# Fitting a nanobody to the helices and tail of a DUF2007 domain

A binder at this site faced a mixed chemical problem. The target, a DUF2007 domain-containing protein from a termite gut metagenome, offered hydrophobic side chains interspersed with charged ones across its helices, a strand and a terminal loop. Covering the greasy parts without stranding a charge away from water called for the right chemistry in the right places.

Every structure and binding effect described here was computed, and none was measured.

Target sequence: MKTKREREALLDIFSGSLWEAEIVKGLLESNGITSILKTGNIGTIAPYSDGTTVLVSEKDYQPAIMIMRDRSISL

Starting nanobody: QVQLVESGGGVVQTGDSLMLSCTVSGHISERALIGWFRQTPRKQREFVAAILVSDGTAIYGNSVKGRFTVSRDNAKNMVYLRMNSLKPEDTAVYFCAVIIFRFDEGSYSVPVAYWGQGTQVTVSS

A model of the two together, with the target as the first chain:
């Protein structure tokens, strides 16, 4: 029986509010990086779950980090 | 400091087009996005569209892809949202915003955000 993890693993690159995550996803997608949004628990006390996570493949992790750093103010 | 003033909201019919404008004043970082968000009373603020200050790249939320276009006139410090094929579910208060994401030593920090007062768009059936 094939497992659901035969494909490349997805890594968490960003967590924040829904609109913050949507912007990060849009930014990554505009640079050719596919990303997935994952929200908190489904079917439980969802209104009290916070945070939306942006996930990318392992191969895209480092390029995604570089894109995010390029678009931010560093200290 | 940054100030944002939206205009162009109003009441329109299903299928109409509308253009929102945002006048942006003050210093704007080259690393900023200038964008549009919308909110109804019972829902979280939704990302609509944004333009990157550095190179003019546009990014869009899934719910408006293909119907809305964001653009910028650098000479006038104006950002626009052209909304085509409007539907009743597009009814909301639309906000213009300047957003600056901050990464500090490889971790995310709360962004710096400047918001306008909002403009109402109402789409009648």
């Amino acid at each position: 029986m094939k497992t659901k993890r035969e494909r490349e693993a997805l890594l968490d690159i960003f967590s924040g509010s829904l609109w913050e995550a949507e912007i990060v996803k849009g930014l990554l997608e505009s640079n050719g990086i596919t990303s997935i949004l994952k929200t908190g628990n489904i079917g439980t006390i969802a209104p009290y779950s916070d945070g939306t996570t942006v996930l990318v493949s392992e191969k895209d992790y480092q390029p995604a980090i570089m894109i995010m750093r390029d678009r931010s103010i560093s200290l | 400091q940054v100030q944002l003033v939206e205009s162009g909201g109003g009441v329109v019919q299903t299928g109409d087009s509308l253009m929102l404008s945002c006048t942006v004043s003050g210093h704007i970082s080259e690393r900023a996005l200038i964008g549009w968000f919308r909110q109804t009373p019972r829902k979280q603020r939704e990302f609509v569209a944004a333009i990157l200050v550095s190179d003019g790249t546009a990014i869009y939320g899934n719910s408006v892809k293909g119907r809305f276009t964001v653009s910028r006139d650098n000479a006038k410090n104006m950002v626009y949202l052209r909304m085509n094929s409007l539907k009743p579910e597009d009814t909301a208060v639309y906000f213009c915003a300047v957003i600056i994401f901050r990464f500090d030593e490889g971790s995310y920090s709360v962004p710096v955000a400047y918001w306008g007062q909002g403009t109402q768009v109402t789409v009648s059936s």

Numbering ran sequentially along each chain and followed no antibody scheme. In the starting model, the binder's framework residues F37 and F47 lay against target W19 and I23, while CDR1 and CDR2 reached the target's D70 to I73 stretch. CDR3 spanned the site from target F14 to L75.

Each variant carried two substitutions in the binder and was compared with the working design, the best sequence up to that point.

## Variant 1: positions 29 and 31

Once S to R at position 29 and R to S at position 31 were in place, the binder was predicted to hold the target as before. In CDR1, R31 had hydrogen-bonded to the backbone of target D70 and S72, whereas serine simply rested against target R71. The binder's D55 also lost its salt bridge to R71. The new R29 leaned on target I73, which may have compensated. The starting sequence remained the working design.

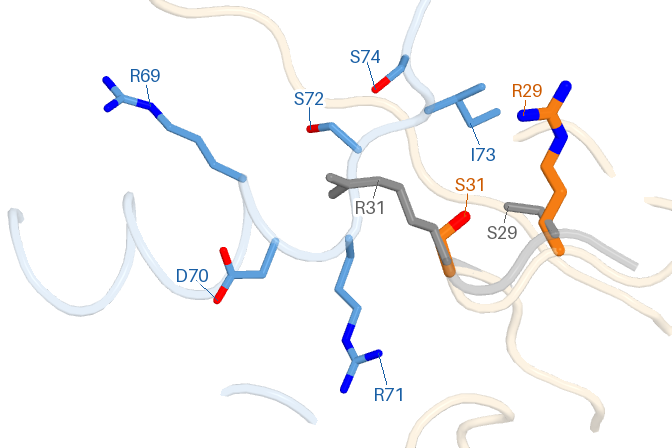
Binder substitutions S to R at position 29 and R to S at position 31 near target R69 to S74, with old side chains in gray, new ones in orange and the target in blue. The close-ups each come from a single predicted structure, whose polar contacts are dashed; the description keeps to bonds found in a majority of the models.

## Variant 2: positions 31 and 104

With R to S at position 31 and D to Y at position 104, predicted affinity was neither gained nor lost. Serine again gave up the arginine's hydrogen bonds, though it still touched target I73. In CDR3, tyrosine abandoned the contact that D104 had made with target L75. Neither interaction appeared essential, and the pair was set aside.

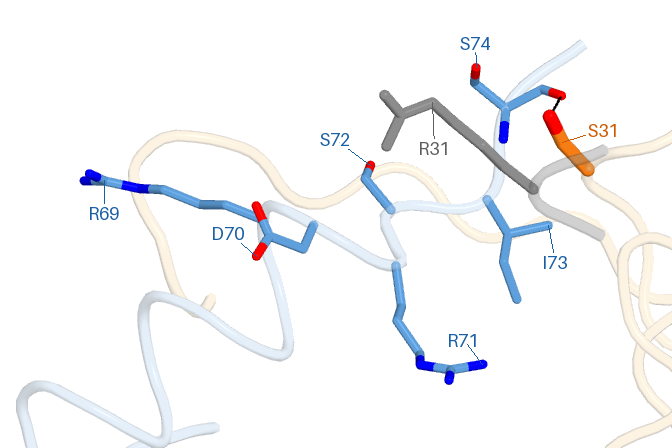
R to S at binder position 31, beside target R69 to S74.

## Variant 3: positions 101 and 106

The computed outcome for F to S at position 101 and G to L at position 106 was a wash. In CDR3, F101 had covered target F14, E20, I23 and V24. Serine traded that coverage for a hydrogen bond to the backbone of target R71, and the pose shifted. The main-chain bond to target I73 survived, perhaps explaining why losing the ring cost so little. Position 106 made no lasting contact either way, and neither substitution was kept.

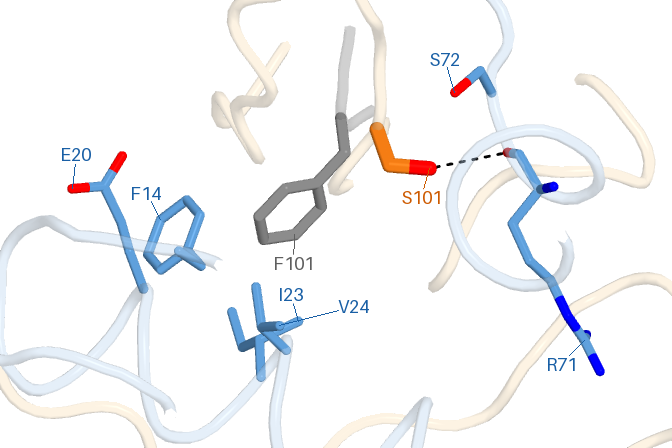
F to S at binder position 101, with target F14, E20, I23, V24, R71 and S72.

## Variant 4: positions 102 and 108

Basically, R to D at position 102 and Y to P at position 108 moved predicted binding nowhere. CDR3 position 102 only grazed target S72 and I73 with either charge. Proline lost the tyrosine's contact with target F14 and its hydrogen bond to target E20, suggesting that Y108 had contributed little overall. The working design stood.

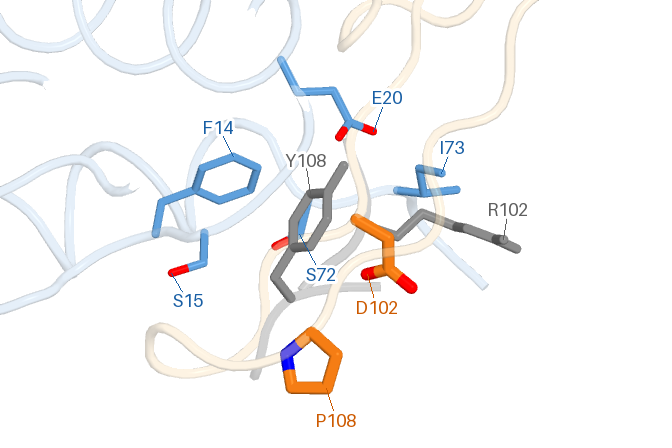
R to D at binder position 102 and Y to P at position 108, near target F14, E20, S72 and I73.

## Variant 5: positions 57 and 106

Carrying T to A at position 57 and G to S at position 106, the binder was expected to be no different from the working design. In CDR2, T57 had merely brushed target S30, and alanine made no steady contact. Position 106 again stayed clear of the target. Both seemed peripheral, and neither change was retained.

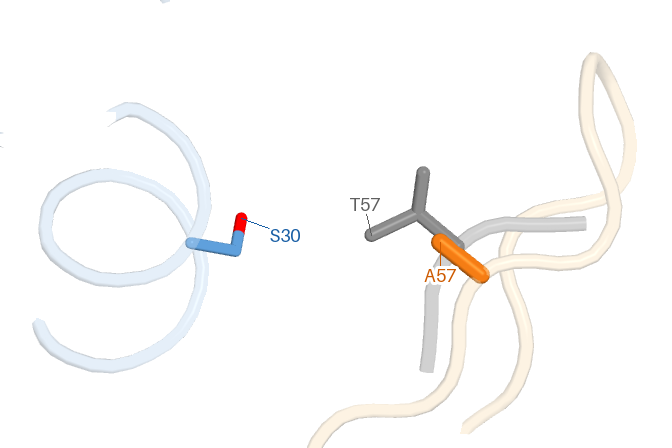
T to A at binder position 57, next to target S30.

## Variant 6: positions 31 and 102

After R to T at position 31 and R to K at position 102, the modelled binder gripped as before. Threonine lost the long reach and hydrogen bonds of R31, only skimming target R71, S72 and I73. Lysine kept position 102 positive and just as marginal. A small polar residue again seemed acceptable at 31, but the working design stayed.

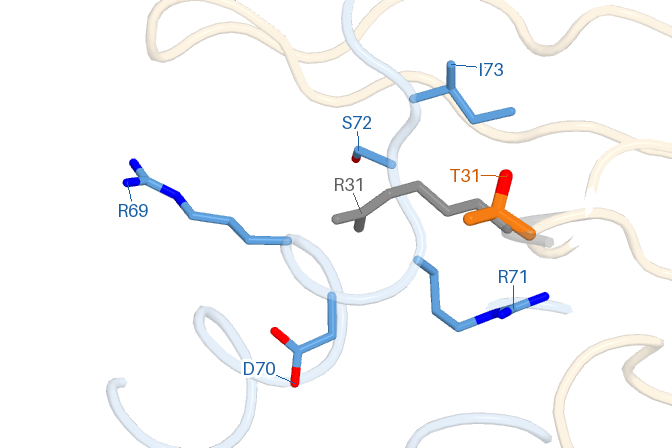
R to T at binder position 31, alongside target R69 to I73.

## Variant 7: positions 54 and 59

As a result of S to V at position 54 and I to D at position 59, a great deal of predicted affinity was lost. In CDR2, S54 had hydrogen-bonded to target R71, and I59 had lain against target I23 and G26. Valine lacks the hydroxyl, and aspartate would bring a charge to a nonpolar surface. Either could have hurt, but the discarded variant gave no reliable pose to inspect.

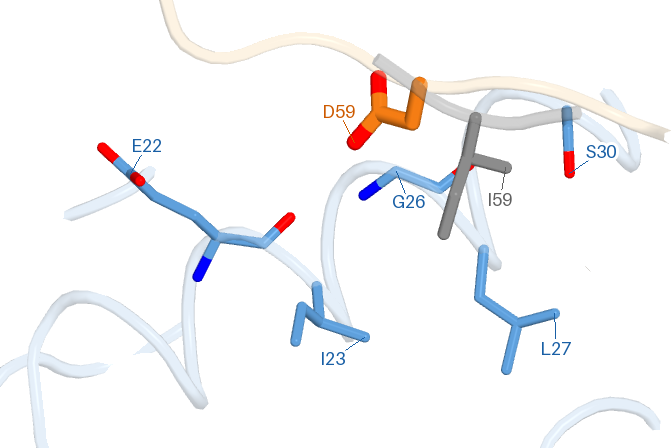
I to D at binder position 59, with target E22, I23, G26, L27 and S30.

## Variant 8: positions 55 and 59

For D to Y at position 55 and I to G at position 59, the computed outcome was a loss. Tyrosine could not reproduce the salt bridge from binder D55 to target R71, and glycine had no side chain to cover the target helix. The binder could not be placed with confidence, so these explanations remained inferences. The pair was dropped.

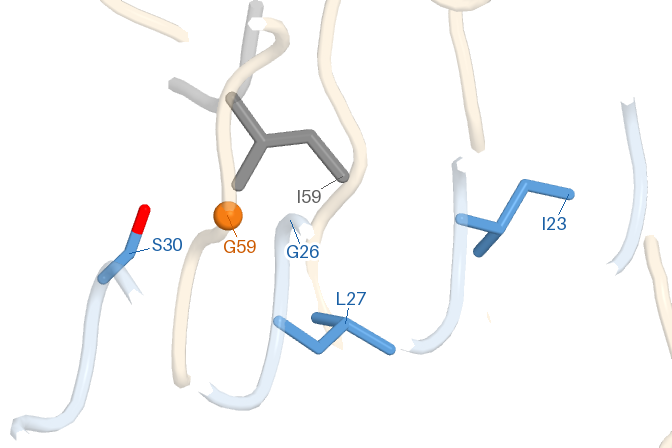
I to G at binder position 59, opposite target I23, G26, L27 and S30.

## Variant 9: positions 29 and 102

In effect, S to G at position 29 and R to K at position 102 left predicted binding where it was. Glycine gave up a faint touch on target I73, lysine reached target L75, and binder I59 slipped off target I23. These looked like minor exchanges, and the working design was unchanged.

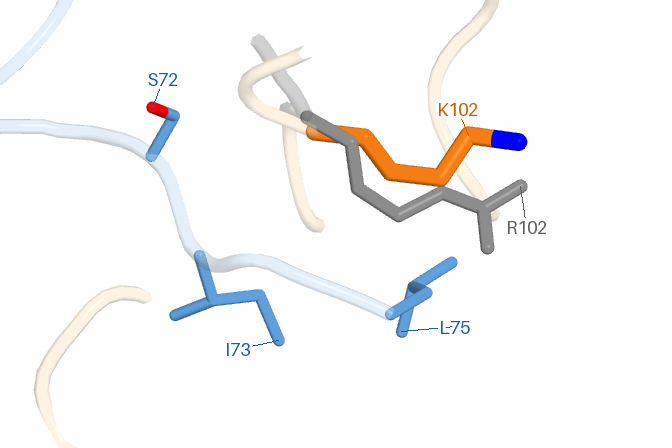
R to K at binder position 102, near target S72, I73 and L75.

## Variant 10: positions 31 and 59

Carrying R to Y at position 31 and I to T at position 59, the nanobody was predicted to be a weaker binder. No dependable pose emerged, and it was not kept. Since the hydrogen bonds of R31 had been dispensable before, suspicion fell on the smaller, more polar threonine facing target I23 and G26. The bulky tyrosine could also have interfered.

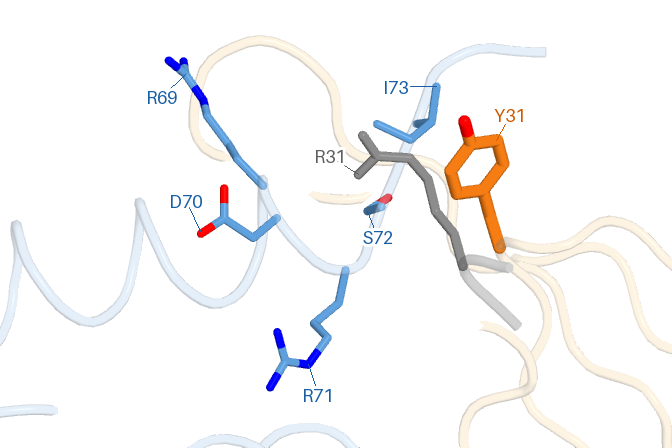
R to Y at binder position 31, beside target R69 to I73.

## Variant 11: positions 59 and 99

Once I to V at position 59 and I to Q at position 99 were introduced, the binder was expected to hold more loosely. Valine shortened the side chain facing target I23 and G26, while glutamine put a polar amide where CDR3's I99 had met target W19. Both plausibly weakened hydrophobic contact, though the pose was too uncertain to tell. Neither was carried forward.

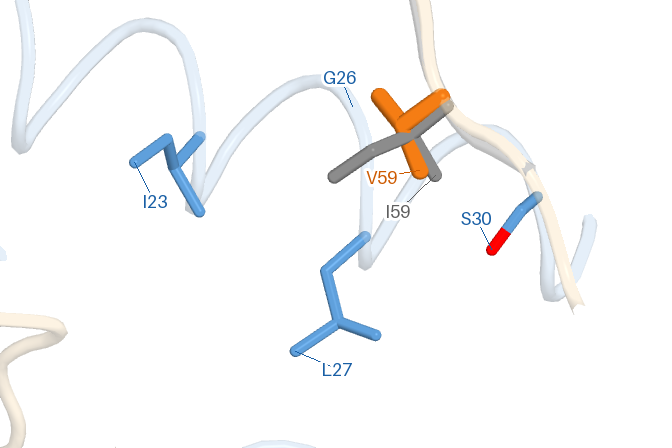
I to V at binder position 59, laid onto the working design's pose, with target I23, G26, L27 and S30.

## Variant 12: positions 54 and 103

With S to W at position 54 and F to I at position 103, predicted affinity fell. Tryptophan replaced the small hydrogen-bonding partner of target R71 with a large ring. Isoleucine removed the CDR3 ring that had rested on target M68 and S72. Without a trustworthy pose, crowding at one position could not be distinguished from lost coverage at the other. The starting sequence held.

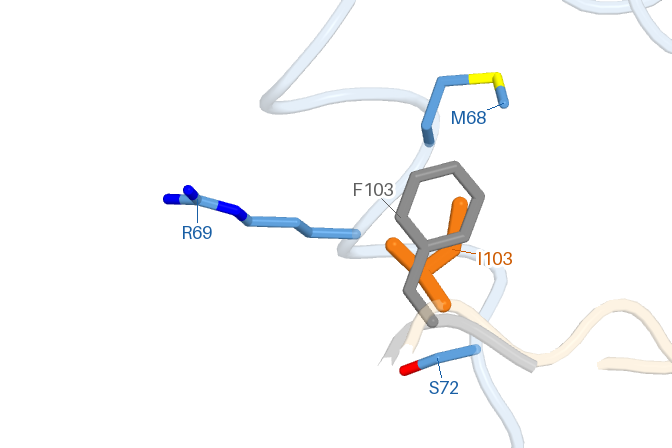
F to I at binder position 103, with target M68, R69 and S72.

## Variant 13: positions 104 and 108

The computed outcome for D to S at position 104 and Y to F at position 108 was a gain. Y108 had touched target F14 and hydrogen-bonded to target E20. Phenylalanine kept F14 and reached target I65, M68 and R69, as though shedding the hydroxyl had freed the ring to settle on a greasier patch. Serine let go of target L75, though removing the charge at 104 may also have mattered. This variant became the working design.

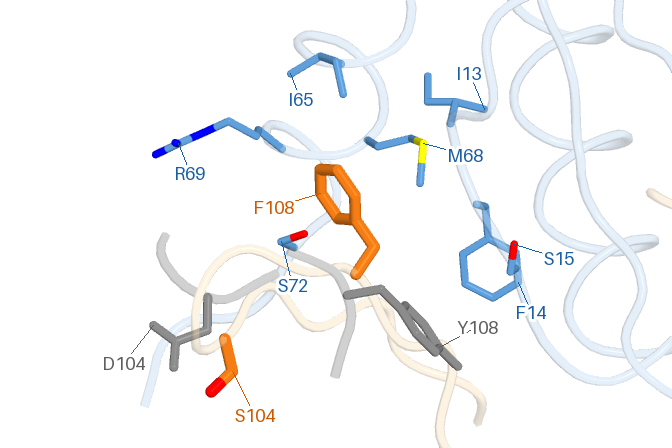
D to S at binder position 104 and Y to F at position 108, with target F14, I65, M68 and R69.

## Variant 14: positions 101 and 103

Together, F to L at position 101 and F to W at position 103 pushed predicted binding upward. In the new working design, F103 had only grazed target R69 and S72. Tryptophan lay across target I65, M68 and R69, and its main chain hydrogen-bonded to the backbone of target I73 and L75.

Leucine gave up the contacts F101 had by then made with target I23 and L27, but kept R71 and the main-chain bond to I73. Binder F108 moved off target R69 and reached V24. The larger ring and extra backbone pairing offered a likely explanation, although neither substitution was tested alone. Both entered the working design.

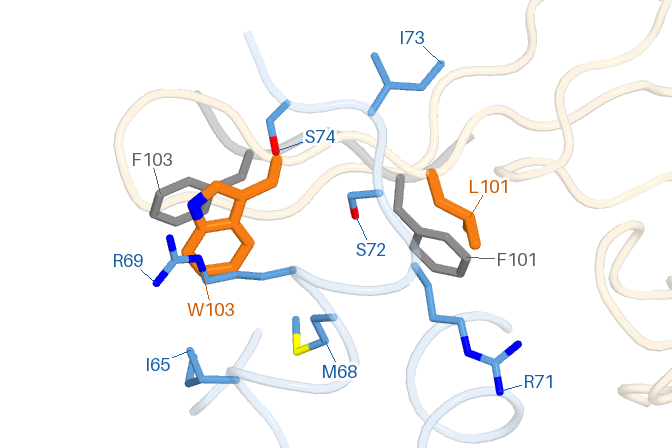
F to L at binder position 101 and F to W at position 103, with target I65, M68, R69, R71 and I73.

## Variant 15: positions 31 and 101

Carrying R to D at position 31 and L to D at position 101, the nanobody was modelled as a far weaker binder. Both aspartates engaged target R71, D31 through a backbone hydrogen bond and D101 through a salt bridge. However, binder D55 lost its own bridge to R71, and the main-chain pairing of positions 101 and 103 with target I73 and L75 disappeared. Extra acids apparently competed for one arginine at the expense of that pairing. The variant was rejected.

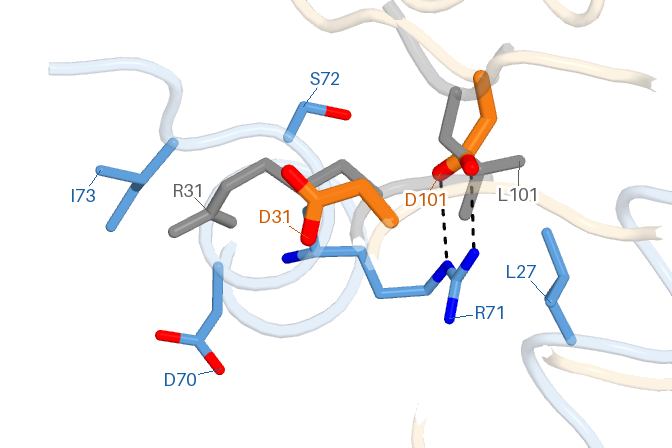
R to D at binder position 31 and L to D at position 101, around target D70 to I73.

## Variant 16: positions 33 and 110

After L to D at position 33 and V to I at position 110, the binder was predicted to grip more loosely. In CDR3, isoleucine added target W19 and I23 to valine's contact with E20. In CDR1, aspartate lost leucine's light touch on I23, and nearby R31 let go of target D70, S72 and I73. The new charge may have unsettled that loop, and the pair was not kept.

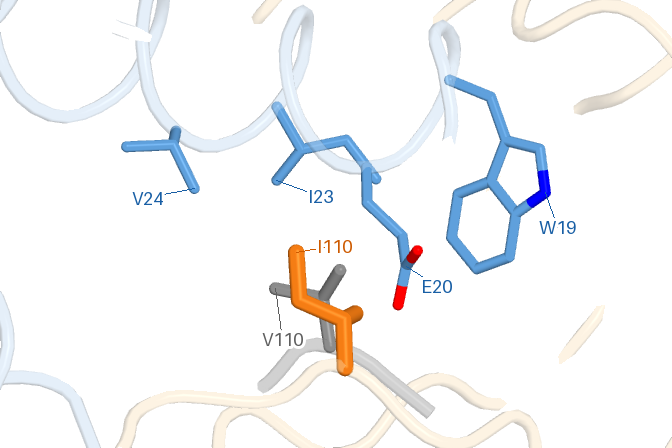
V to I at binder position 110, with target W19, E20, I23 and V24.

## Variant 17: positions 101 and 108

As a result of L to I at position 101 and F to H at position 108, computed affinity dropped sharply. The pose shifted, with isoleucine on target I23 and histidine on target S15, away from the F14, V24 and M68 patch. Positions 101 and 103 again lost their main-chain bonds to target I73 and L75. Isoleucine's branching near the backbone or histidine's polarity could have been responsible. The working design stayed.

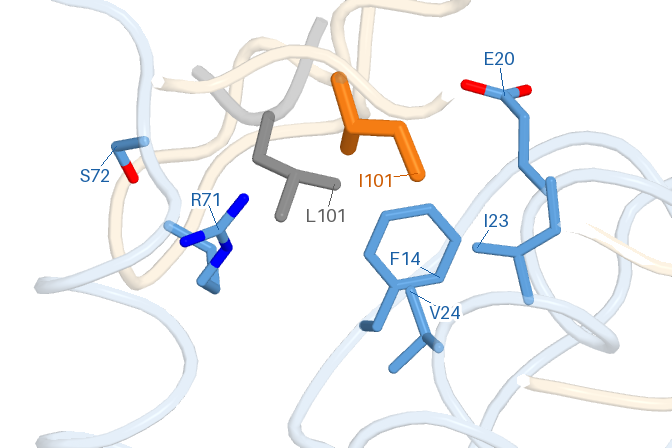
L to I at binder position 101, with target F14, E20, I23, V24, R71 and S72.

## Variant 18: positions 33 and 108

For L to Y at position 33 and F to L at position 108, the predicted outcome was a large loss. Leucine kept target F14 and M68 but missed V24, while tyrosine exchanged a faint contact with target I23 for one with L27. A flat ring may have suited position 108 better, but such modest contact changes did not explain the size of the drop. Neither substitution was retained.

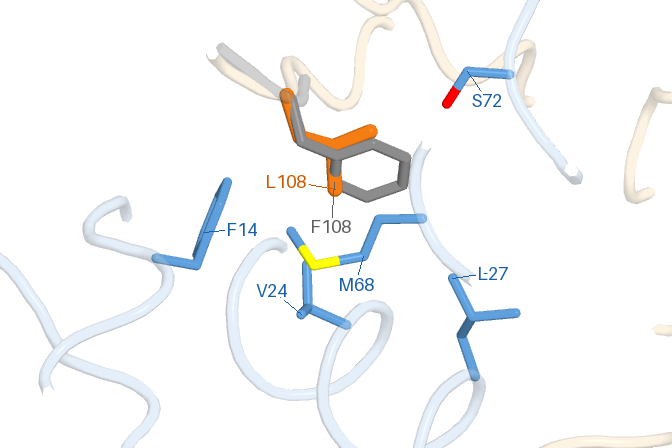
F to L at binder position 108, with target F14, V24, L27, M68 and S72.

## Variant 19: positions 99 and 110

Basically, I to Y at position 99 and V to A at position 110 drove predicted binding steeply downward. Tyrosine added target W19 to isoleucine's contact with I23. Alanine replaced valine's packing against target E20 with a backbone hydrogen bond. Crowding or a cavity was possible, but the contacts gave no clear cause. The pair was dropped.

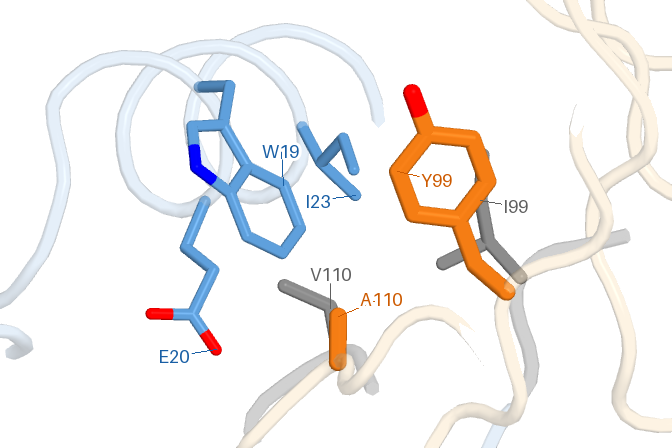
I to Y at binder position 99 and V to A at position 110, against target W19, E20 and I23.

## The final design

Variant 14 was the best overall, with a confidently modelled interface and far stronger predicted binding than the start. All its substitutions lay in CDR3: F to L at position 101, F to W at 103, D to S at 104 and Y to F at 108.

Final sequence: QVQLVESGGGVVQTGDSLMLSCTVSGHISERALIGWFRQTPRKQREFVAAILVSDGTAIYGNSVKGRFTVSRDNAKNMVYLRMNSLKPEDTAVYFCAVIILRWSEGSFSVPVAYWGQGTQVTVSS

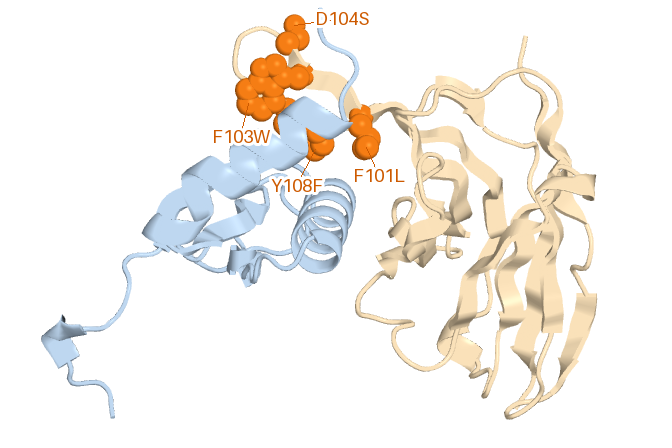
The whole final complex, with the target in pale blue, the binder in pale orange and the side chains that differ from the start as orange spheres.

## What this target wanted

Because substitutions came in pairs, preferences at single positions remained inferences. The predictions favored large, nonpolar rings in CDR3: tryptophan at binder position 103 over target I65, M68 and R69, and phenylalanine at 108 over target F14, V24 and M68. They also favored leucine at 101, with the main chain of 101 and 103 paired to the target's tail. Both variants that broke this pairing fared much worse.

Around that core, the models favored keeping binder F37, F47, I99 and V110 against the target's W19 to I23 stretch, and I59 against target G26 and L27. Every variant that replaced I59 lost predicted affinity. Near target R71, the favored arrangement retained binder S54 and the D55 salt bridge.

Binder positions 29, 57, 102, 104 and 106 looked tolerant, and 31 accepted small polar residues, at least in the starting design. The predictions argued against crowding target R71 with more acids, putting aspartate at binder 33 or 59, or exchanging F108 for histidine or leucine once W103 was in place.